Side-chain swaps in a minibinder against a Corynebacterium serine hydrolase

The target was a serine hydrolase from Corynebacterium.

Target sequence: MQAASHLGTAGAAVGGPEGIVVAGLTEPTPAWSTIKVPIAVAALRADPSLSADAAAAITASDNDAAQRLYAVAGEAGTNAVLAELGLATGVNTAPLRPEFSTFGQTPLSVADEATLANTLACVSGAGEVLGLMGQVDPGQSYGLGTQGALFKGGWGPDDSGMYQVRQFGLLPRGDGTYVPVALTALPVDGTYETGQQMLSAMAQRLGERADSFAPAACQPAVG

Starting minibinder: MYIVARVKDDSYAESAIELFKKYFDMELVEEYRTDKGLHFVFRDRANPDDLVIYFADVMVAIR

The predicted pose of the binder on its target:
Amino acid sequence: MQAASHLGTAGAAVGGPEGIVVAGLTEPTPAWSTIKVPIAVAALRADPSLSADAAAAITASDNDAAQRLYAVAGEAGTNAVLAELGLATGVNTAPLRPEFSTFGQTPLSVADEATLANTLACVSGAGEVLGLMGQVDPGQSYGLGTQGALFKGGWGPDDSGMYQVRQFGLLPRGDGTYVPVALTALPVDGTYETGQQMLSAMAQRLGERADSFAPAACQPAVG
Amino acid sequence: MYIVARVKDDSYAESAIELFKKYFDMELVEEYRTDKGLHFVFRDRANPDDLVIYFADVMVAIR
């Protein structure tokens, strides 16, 4: 390859239970803002009047809204949702890096997040959150957001300031069903902007080929 | 765009090629081995910009 720009390394988990693909960066890493999805489900179960905070947390990734949701959901409520979604791992409560939320430091792999996406539509109380995952703000609608997905992103730096950028969600197929997808990018230059570029390049290919992947076991209601 | 895929071990080579050729509609243009293992290079004929994304430890279960 001549003059190619190496953007970085990536990880992906794509497809429902009849044919999952897992490749690349497959180890658990901080969930970052992707953890706001199970938090929002748990919070709305406990208190349906929290719709405005759920909207801010999901569509804008608002951290103060997420903290208010978590104050209601708690570790127990969030873990109950994670278990229903098929995960054994609970939300992180340790103050590992105190400049970041404890729950955002929950270690989740791309396979874990594909499992979340695969089951989310079957979980009681998830319907409002799924709707919000289709209304993510334009400034955060890179990657899966360019492909008509229901999704949530998360991003943050390691101790050296090098960013990870990740997204998970439900990618539409031509027949109106959805494919569970989780993507992560570790850009070689460490920037959020290059991570966005990496996710957008990968998401475009997946969107063009969504029909080739196994659909999620749980499908959102027809909109 | 190019994807460079290193398979977890050689037994995944056929399924990795199927993934990127059939499901991502990319062209296999190079195969090479390093001390880290077997690599494949795939090119997106439809979007031929010079961007490269690396996938380490590819394992594929397509059914």
């Amino acid at each position: 390859m001549q003059a190619a720009s190496h953007l970085g390394t990536a990880g992906a988990a794509v497809g429902g239970p009849e044919g999952i693909v897992v490749a690349g960066l497959t180890e658990p890493t901080p969930a970052w803002s992707t953890i706001k999805v199970p938090i929002a489900v748990a919070a709305l179960r406990a208190d349906p009047s929290l719709s405005a905070d759920a909207a801010a947390a999901i569509t804008a990734s608002d951290n103060d809204a997420a903290q208010r949701l978590y104050a209601v959901a708690g570790e127990a409520g969030t873990n109950a949702v994670l278990a229903e979604l098929g995960l054994a791992t609970g939300v992180n409560t340790a103050p590992l890096r105190p400049e970041f939320s404890t729950f955002g430091q929950t270690p989740l792999s791309v396979a874990d997040e594909a499992t979340l996406a695969n089951t989310l539509a079957c979980v009681s109380g998830a319907g409002e959150v799924l709707g919000l995952m289709g209304q993510v703000d334009p400034g955060q609608s890179y990657g899966l957001g360019t492909q008509g997905a229901l999704f949530k992103g998360g991003w943050g730096p390691d101790d050296s300031g090098m960013y990870q950028v990740r997204q998970f969600g439900l990618l539409p197929r031509g027949d109106g069903t959805y494919v569970p997808v989780a993507l992560t990018a570790l850009p070689v230059d460490g920037t959020y902007e290059t991570g966005q570029q990496m996710l957008s390049a990968m998401a475009q290919r997946l969107g063009e080929r969504a029909d080739s992947f196994a659909p999620a076991a749980c499908q959102p209601a027809v909109g | 765009m190019y994807i460079v895929a290193r398979v977890k071990d050689d037994s995944y080579a056929e399924s990795a090629i199927e993934l990127f050729k059939k499901y991502f509609d990319m062209e296999l243009v190079e195969e090479y081995r390093t001390d880290k293992g077997l690599h494949f290079v795939f090119r997106d004929r439809a979007n031929p910009d010079d961007l490269v994304i690396y996938f380490a430890d590819v394992m594929v279960a397509i059914r």

Every structure and every change in binding described here was predicted by computation, and none was measured.

Step 1. F24→N/D44→K changed two binder residues. F24, in the first helix, had rested against target R205, L206 and F213, and loop residue D44 had formed a salt bridge with R205. Seemingly, the variant's predicted affinity was lower than that of its parent, the starting design. No reliable bound structure emerged. Losing a hydrophobic ring and placing a positive charge beside an arginine were both plausible causes.

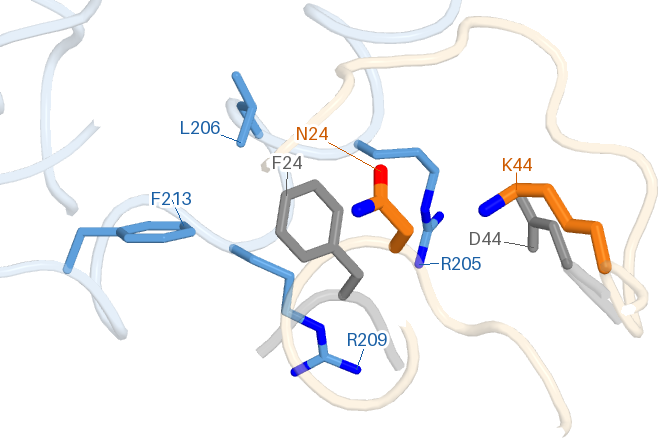
F24→N/D44→K laid onto the parent's pose near target R205, L206 and F213, with old side chains gray, new ones orange and target residues blue. Only one of the repeated predictions is pictured each time, with dashes for its possible hydrogen bonds; some don't hold up in repeat predictions, and the text doesn't count them.

Step 2. D44→L/I53→E replaced the same aspartate along with I53, which lay in the binder's fourth strand against target M198 and M202. The pair was expected to weaken binding and was dropped. The variant could not be placed on the target with confidence. Leucine could not form the salt bridge, and glutamate probably suited the two nonpolar methionines poorly, but the effects were not separated.

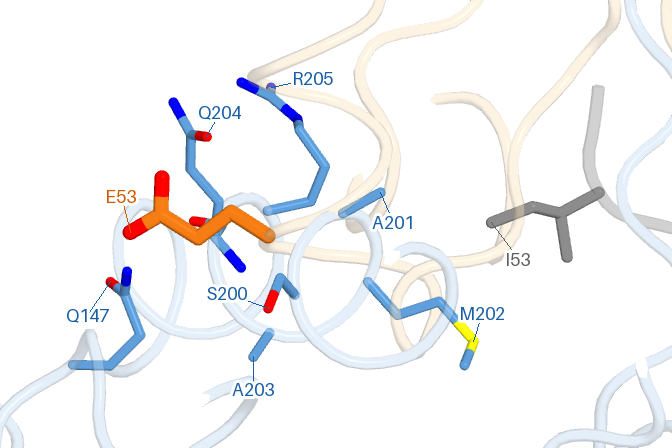
I53→E laid onto the parent's pose near target A201, M202 and R205.

Step 3. A46→D/D57→S altered two binder loop positions: A46 had no lasting target contact, and D57 only grazed target G24. The takeaway was that predicted binding improved greatly, and this variant became the parent. D46 formed a salt bridge with target R205, despite lying near the negative E208, while S57 still only grazed G24. Elsewhere, binder F24, I53 and F55 gained contacts with target M202, L7 and A12, respectively, and some other contacts lapsed. The new charge pair offered a likely explanation, though neither swap was tried alone.

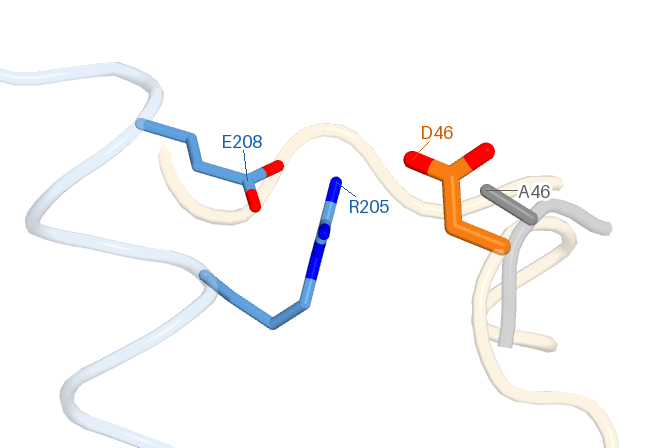
A46→D beside target R205 and E208.

Step 4. I62→E put an acid in the binder's fifth strand, where isoleucine had leaned on target E18 and G19. Incorporating it was predicted to reduce affinity sharply, so the parent stayed. E62 made only glancing contact with target E18 and I20, and binder I53 lost its contact with target M202. The swap probably sacrificed a close fit while also setting two negative charges side by side.

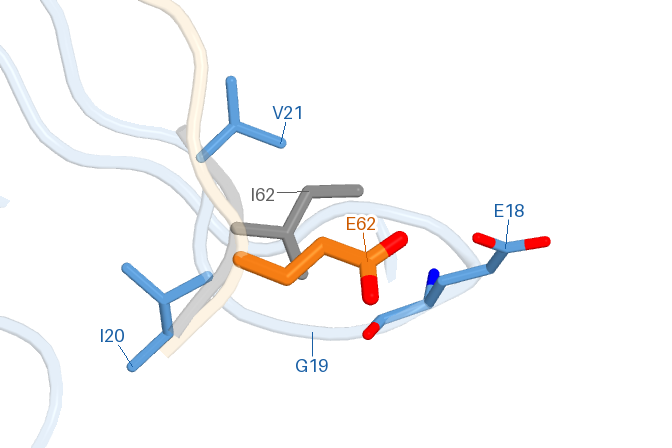
I62→E with target E18, G19, I20 and V21.

Step 5. Y2→E/V52→M changed the binder's first and fourth strands. Y2 had touched target M1, and V52 had shared backbone hydrogen bonds with target S5 and L7. According to the prediction, the variant bound far worse than the parent. With no dependable model of the complex, contacts could not explain why. The loss of an aromatic ring may have mattered, as may the loss of valine's branched shape, which favors strands.

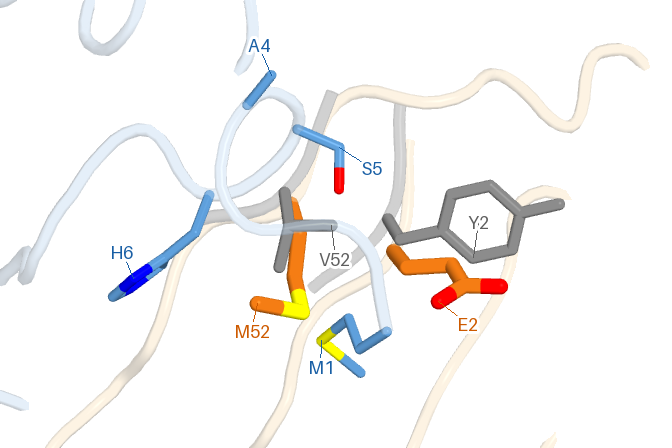
Y2→E/V52→M near target M1, A4, S5 and H6.

Step 6. Y2→L/D25→Y again replaced the tyrosine beside target M1, together with binder loop residue D25, which had touched target R209 and held R205 through a salt bridge and a backbone hydrogen bond. In this variant, the binder's modelled hold was much weaker, and the parent was kept. L2 found no steady partner, and Y25 lay against R209, to which its backbone bond had shifted. Binder D46 also lost its salt bridge to R205. Poorer pairing with that arginine and the lost contact at position 2 could each have contributed.

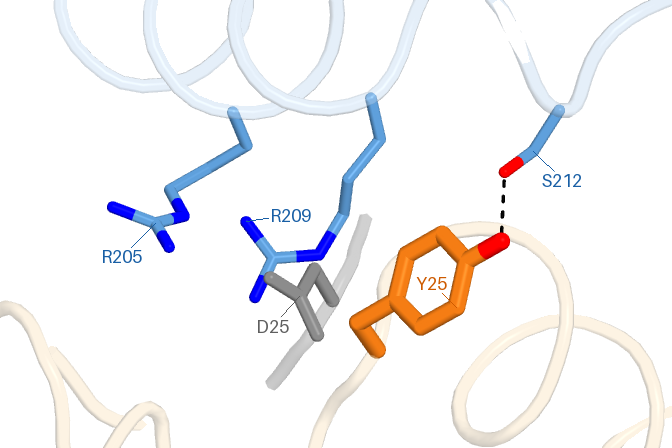
D25→Y near target R205, R209 and S212.

Step 7. L19→F enlarged a residue in the binder's first helix that had scarcely reached target V21 and A23. The variant's computed affinity appeared higher than the parent's, and the swap was carried forward. F19 settled against both residues, although the backbone bonds from binder D50 and V52 to target S5 were lost. The larger ring probably filled a hydrophobic gap that leucine had left open.

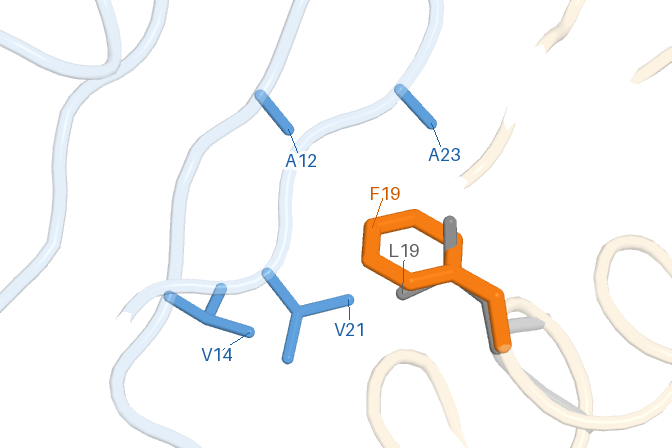
L19→F among target A12, V14, V21 and A23.

Step 8. M59→W/R63→E changed a binder loop residue that had brushed target V22 and A23, and a fifth-strand residue that had touched target A111 and paired with the backbone of I20. These swaps were expected to weaken binding and were not kept. W59 made only marginal contacts despite its size, and E63 lost both of the arginine's interactions. A loosened strand end was a reasonable inference, though the tryptophan may have shared the blame.

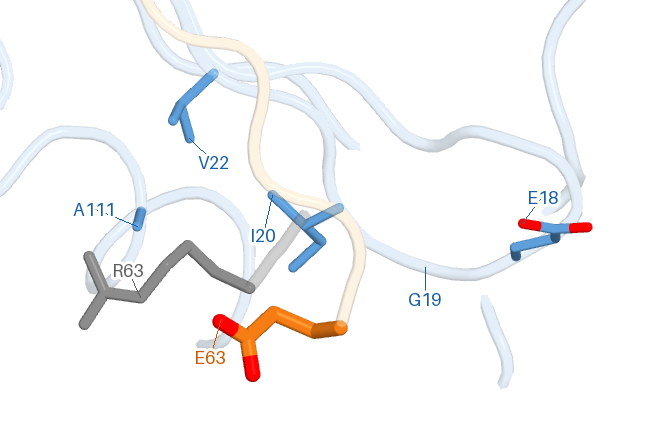
R63→E near target E18, G19, I20, V22 and A111.

Step 9. Y23→W enlarged a ring in the binder's first helix that had sat against target V14 and F213. The predicted upshot was that binding deteriorated, so tyrosine stayed. W23 kept both contacts and also reached target G16 and P17. These contacts did not explain the decline, and they showed that touching more of the target need not improve a design.

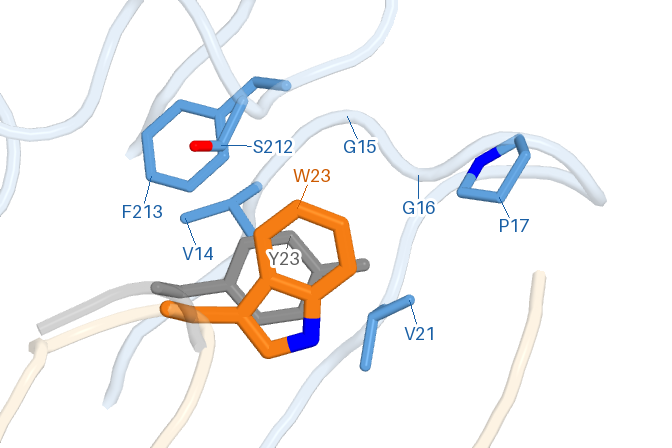
Y23→W with target V14, G16, P17 and F213.

Step 10. R63→F replaced the binder's terminal arginine, the neighbor of target A111 and backbone partner of I20. Incorporating it was predicted to leave affinity about the same, and the parent stood. F63 preserved both interactions and added contact with target V22. Read alongside step 8, this suggested that the position did not need a positive charge and that strand pairing mattered more.

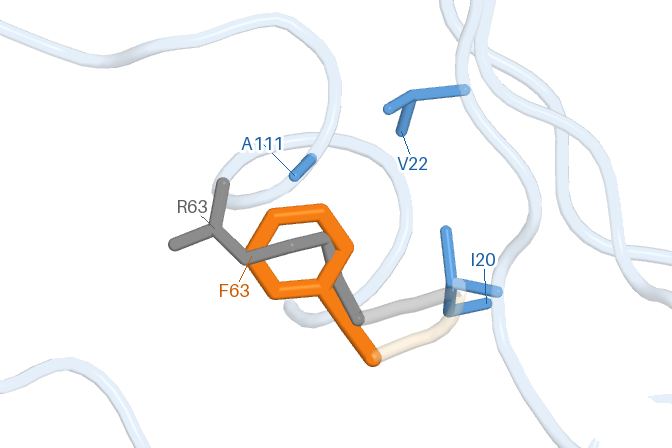
R63→F beside target I20, V22 and A111.

Step 11. Y32→F removed the hydroxyl from a residue in the binder's second strand that had touched target Q2. According to the prediction, the variant bound about as well as the parent, which was retained. F32 had no persistent target contact, while the binder's backbone bonds to target S5 returned. The Q2 contact was probably either minor or offset by changes elsewhere.

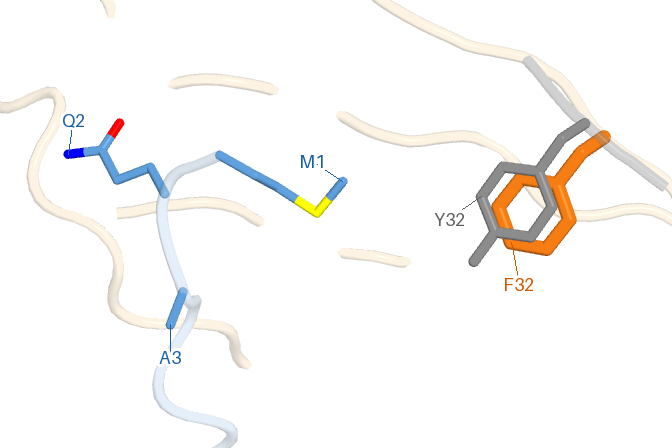
Y32→F near target M1, Q2 and A3.

Step 12. Y23→M substituted a flexible chain for the binder ring that lay against target V14 and F213. In this variant, the binder's predicted grip was far weaker, and the swap was discarded. M23 kept F213 but lost V14, and binder F24, D25 and D44 each lost an interaction with target R205. Together with step 9, this suggested that tyrosine's particular size and shape suited the gap and helped position the neighboring residues.

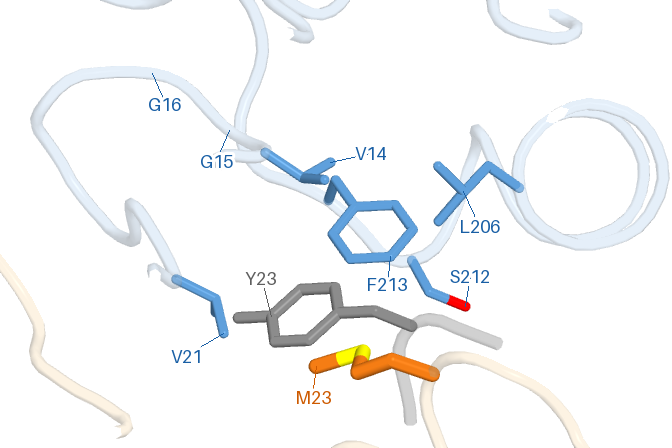
Y23→M with target V14, V21, L206 and F213.

Step 13. Y32→I/F55→L removed two binder rings. Y32 had touched target Q2, while F55, in the fourth strand, had nestled among target A10, G11, A12, A23, G24 and M202. The variant's computed affinity appeared far lower than the parent's, and no trustworthy bound arrangement was found. Since the Q2 contact had seemed dispensable in step 11, suspicion fell on leucine underfilling the F55 site, although an effect of isoleucine at 32 could not be excluded.

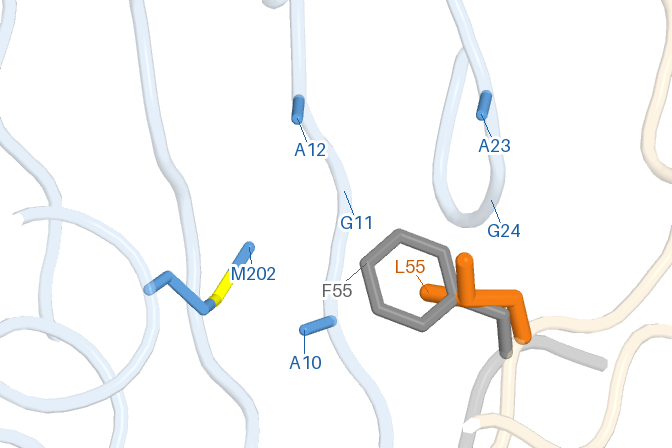
F55→L among target A10, G11, A12, A23, G24 and M202.

Step 14. D25→G/S57→D changed two binder loops. D25 had touched target R209 and held R205 by a salt bridge and a backbone bond, whereas S57, now returned to its starting aspartate, had no regular partner. The pair was expected to improve binding and gave the new parent. G25 only skimmed R209 and D57 made no steady contact, but binder M26 came to rest on target R205 and binder V41 on target M1. Glycine may have let the loop settle more favorably, though its effect was not isolated.

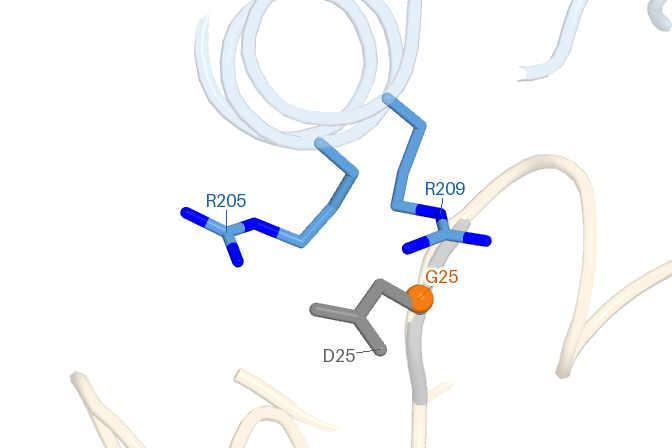
D25→G beside target R205 and R209.

Step 15. A61→E added a charge to the binder's fifth strand, where alanine had paired with the backbone of target V22. The takeaway from the model was that binding held roughly steady, so the parent remained. E61 kept that bond, while contacts elsewhere shifted around target R205 and M1. An interaction made through the backbone probably depended little on this side chain.

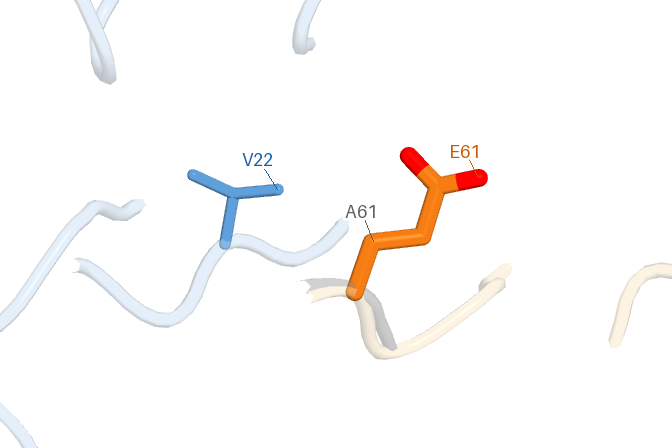
A61→E next to target V22.

Step 16. V58→L/I62→W enlarged a binder loop residue at the fringe of target A23 and G24, and the strand residue lying against target E18 and G19. Incorporating both was predicted to reduce affinity, and neither was kept. L58 met A23 more closely, but W62 lay against target P17 and V21 instead of the former partners. Binder E30 and Y32 also lost hydrogen bonds to target M1. Tryptophan may have been too bulky for isoleucine's place, though either swap could have been responsible.

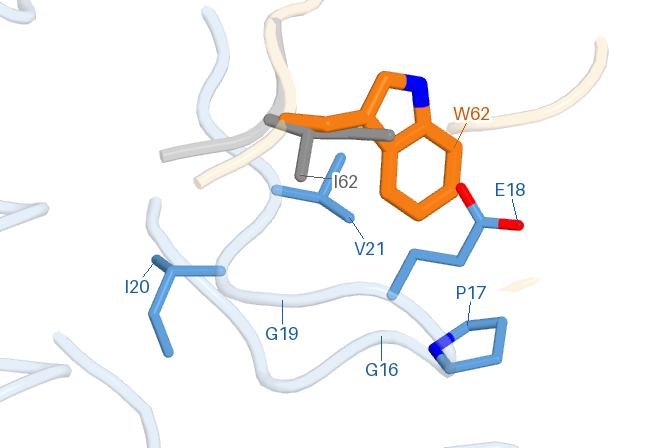
I62→W near target P17, E18, G19 and V21.

Step 17. V52→D/I62→R put charges into two binder strands. V52 had touched target H6 and paired with the backbone of L7, and I62 had contacted target E18 and G19. According to the prediction, the variant bound worse than the parent, which stayed. D52 added a hydrogen bond to the H6 backbone, and R62 formed a salt bridge with E18 but left G19. The new polar bonds may not have repaid the cost of drawing charges out of water and removing two strand-favoring residues.

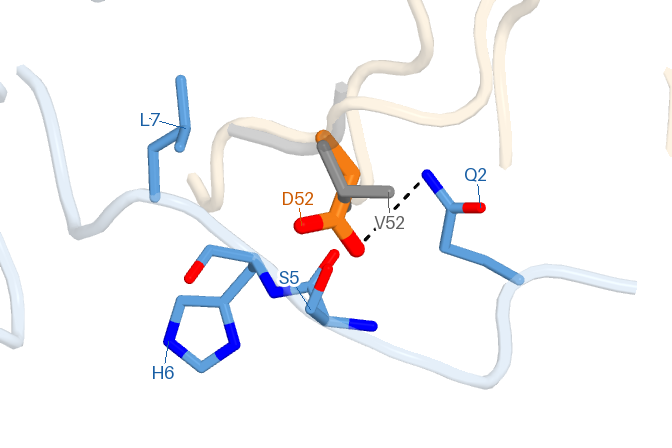
V52→D with target Q2, S5, H6 and L7.

Step 18. G25→E/E30→F replaced the binder loop glycine at the edge of target R209, and a second-strand glutamate that had touched target M1 and hydrogen-bonded to its backbone. In this variant, the binder's computed hold was weaker. E25 formed salt bridges with target R205 and R209, but binder M26 left R205, F30 found no stable partner, and binder Y32 and V41 lost interactions with target M1. Those losses, or the loss of glycine's flexibility, may have outweighed the new charge pairs.

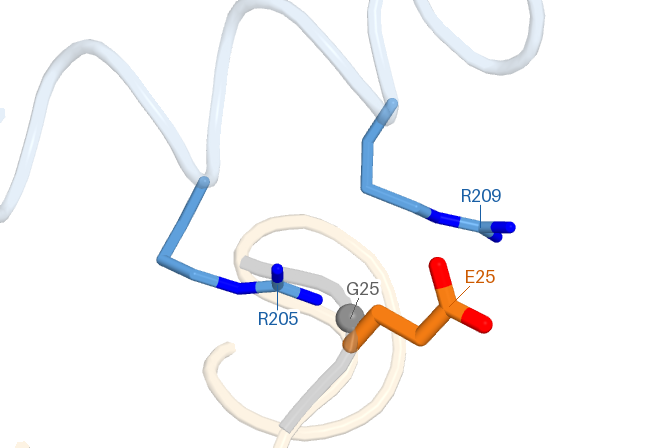
G25→E beside target R205 and R209.

The best design overall came from step 14 and was predicted to bind far better than the start, with a confidently modelled interface. It carried L19→F, D25→G and A46→D, with position 57 back at aspartate.

Final sequence: MYIVARVKDDSYAESAIEFFKKYFGMELVEEYRTDKGLHFVFRDRDNPDDLVIYFADVMVAIR

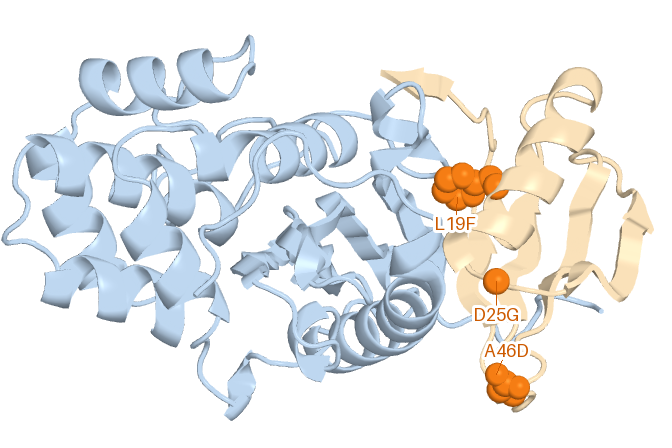
The whole final complex, with the target pale blue, the binder pale orange and the side chains that differ from the start as orange spheres.

The predictions favored a binder that paired its strands with the target's backbone: binder V52 and Y54 with target L7, G8 and A10, and binder A61 and R63 with target V22 and I20. Glutamate at 61 and phenylalanine at 63 kept that pairing and were tolerated. The favored hydrophobic center used aromatic binder side chains, with F19 on target V21 and A23, Y23 on V14 and F213, F24 on A12, M202 and L206, and F55 among the small residues around A10. Branched, nonpolar side chains were preferred at binder positions 52, 53 and 62, although only 62 was tested alone.

Around target R205, the favored design had acids at binder positions 44 and 46, of which only D44 retained a salt bridge in the final model, and glycine at 25 beside M26. Binder Y2, E30, Y32 and V41 gathered around target M1. The predictions argued against replacing the binder's Y23 with a larger ring or a flexible chain and against an acid at 62. On the less direct evidence of paired swaps, they also discouraged removing the rings at 2, 24 or 55, removing the acids at 30 or 44, and adding charge at 52 or 53. Extra contacts and salt bridges were no guarantee of better predicted binding when they displaced a close existing fit.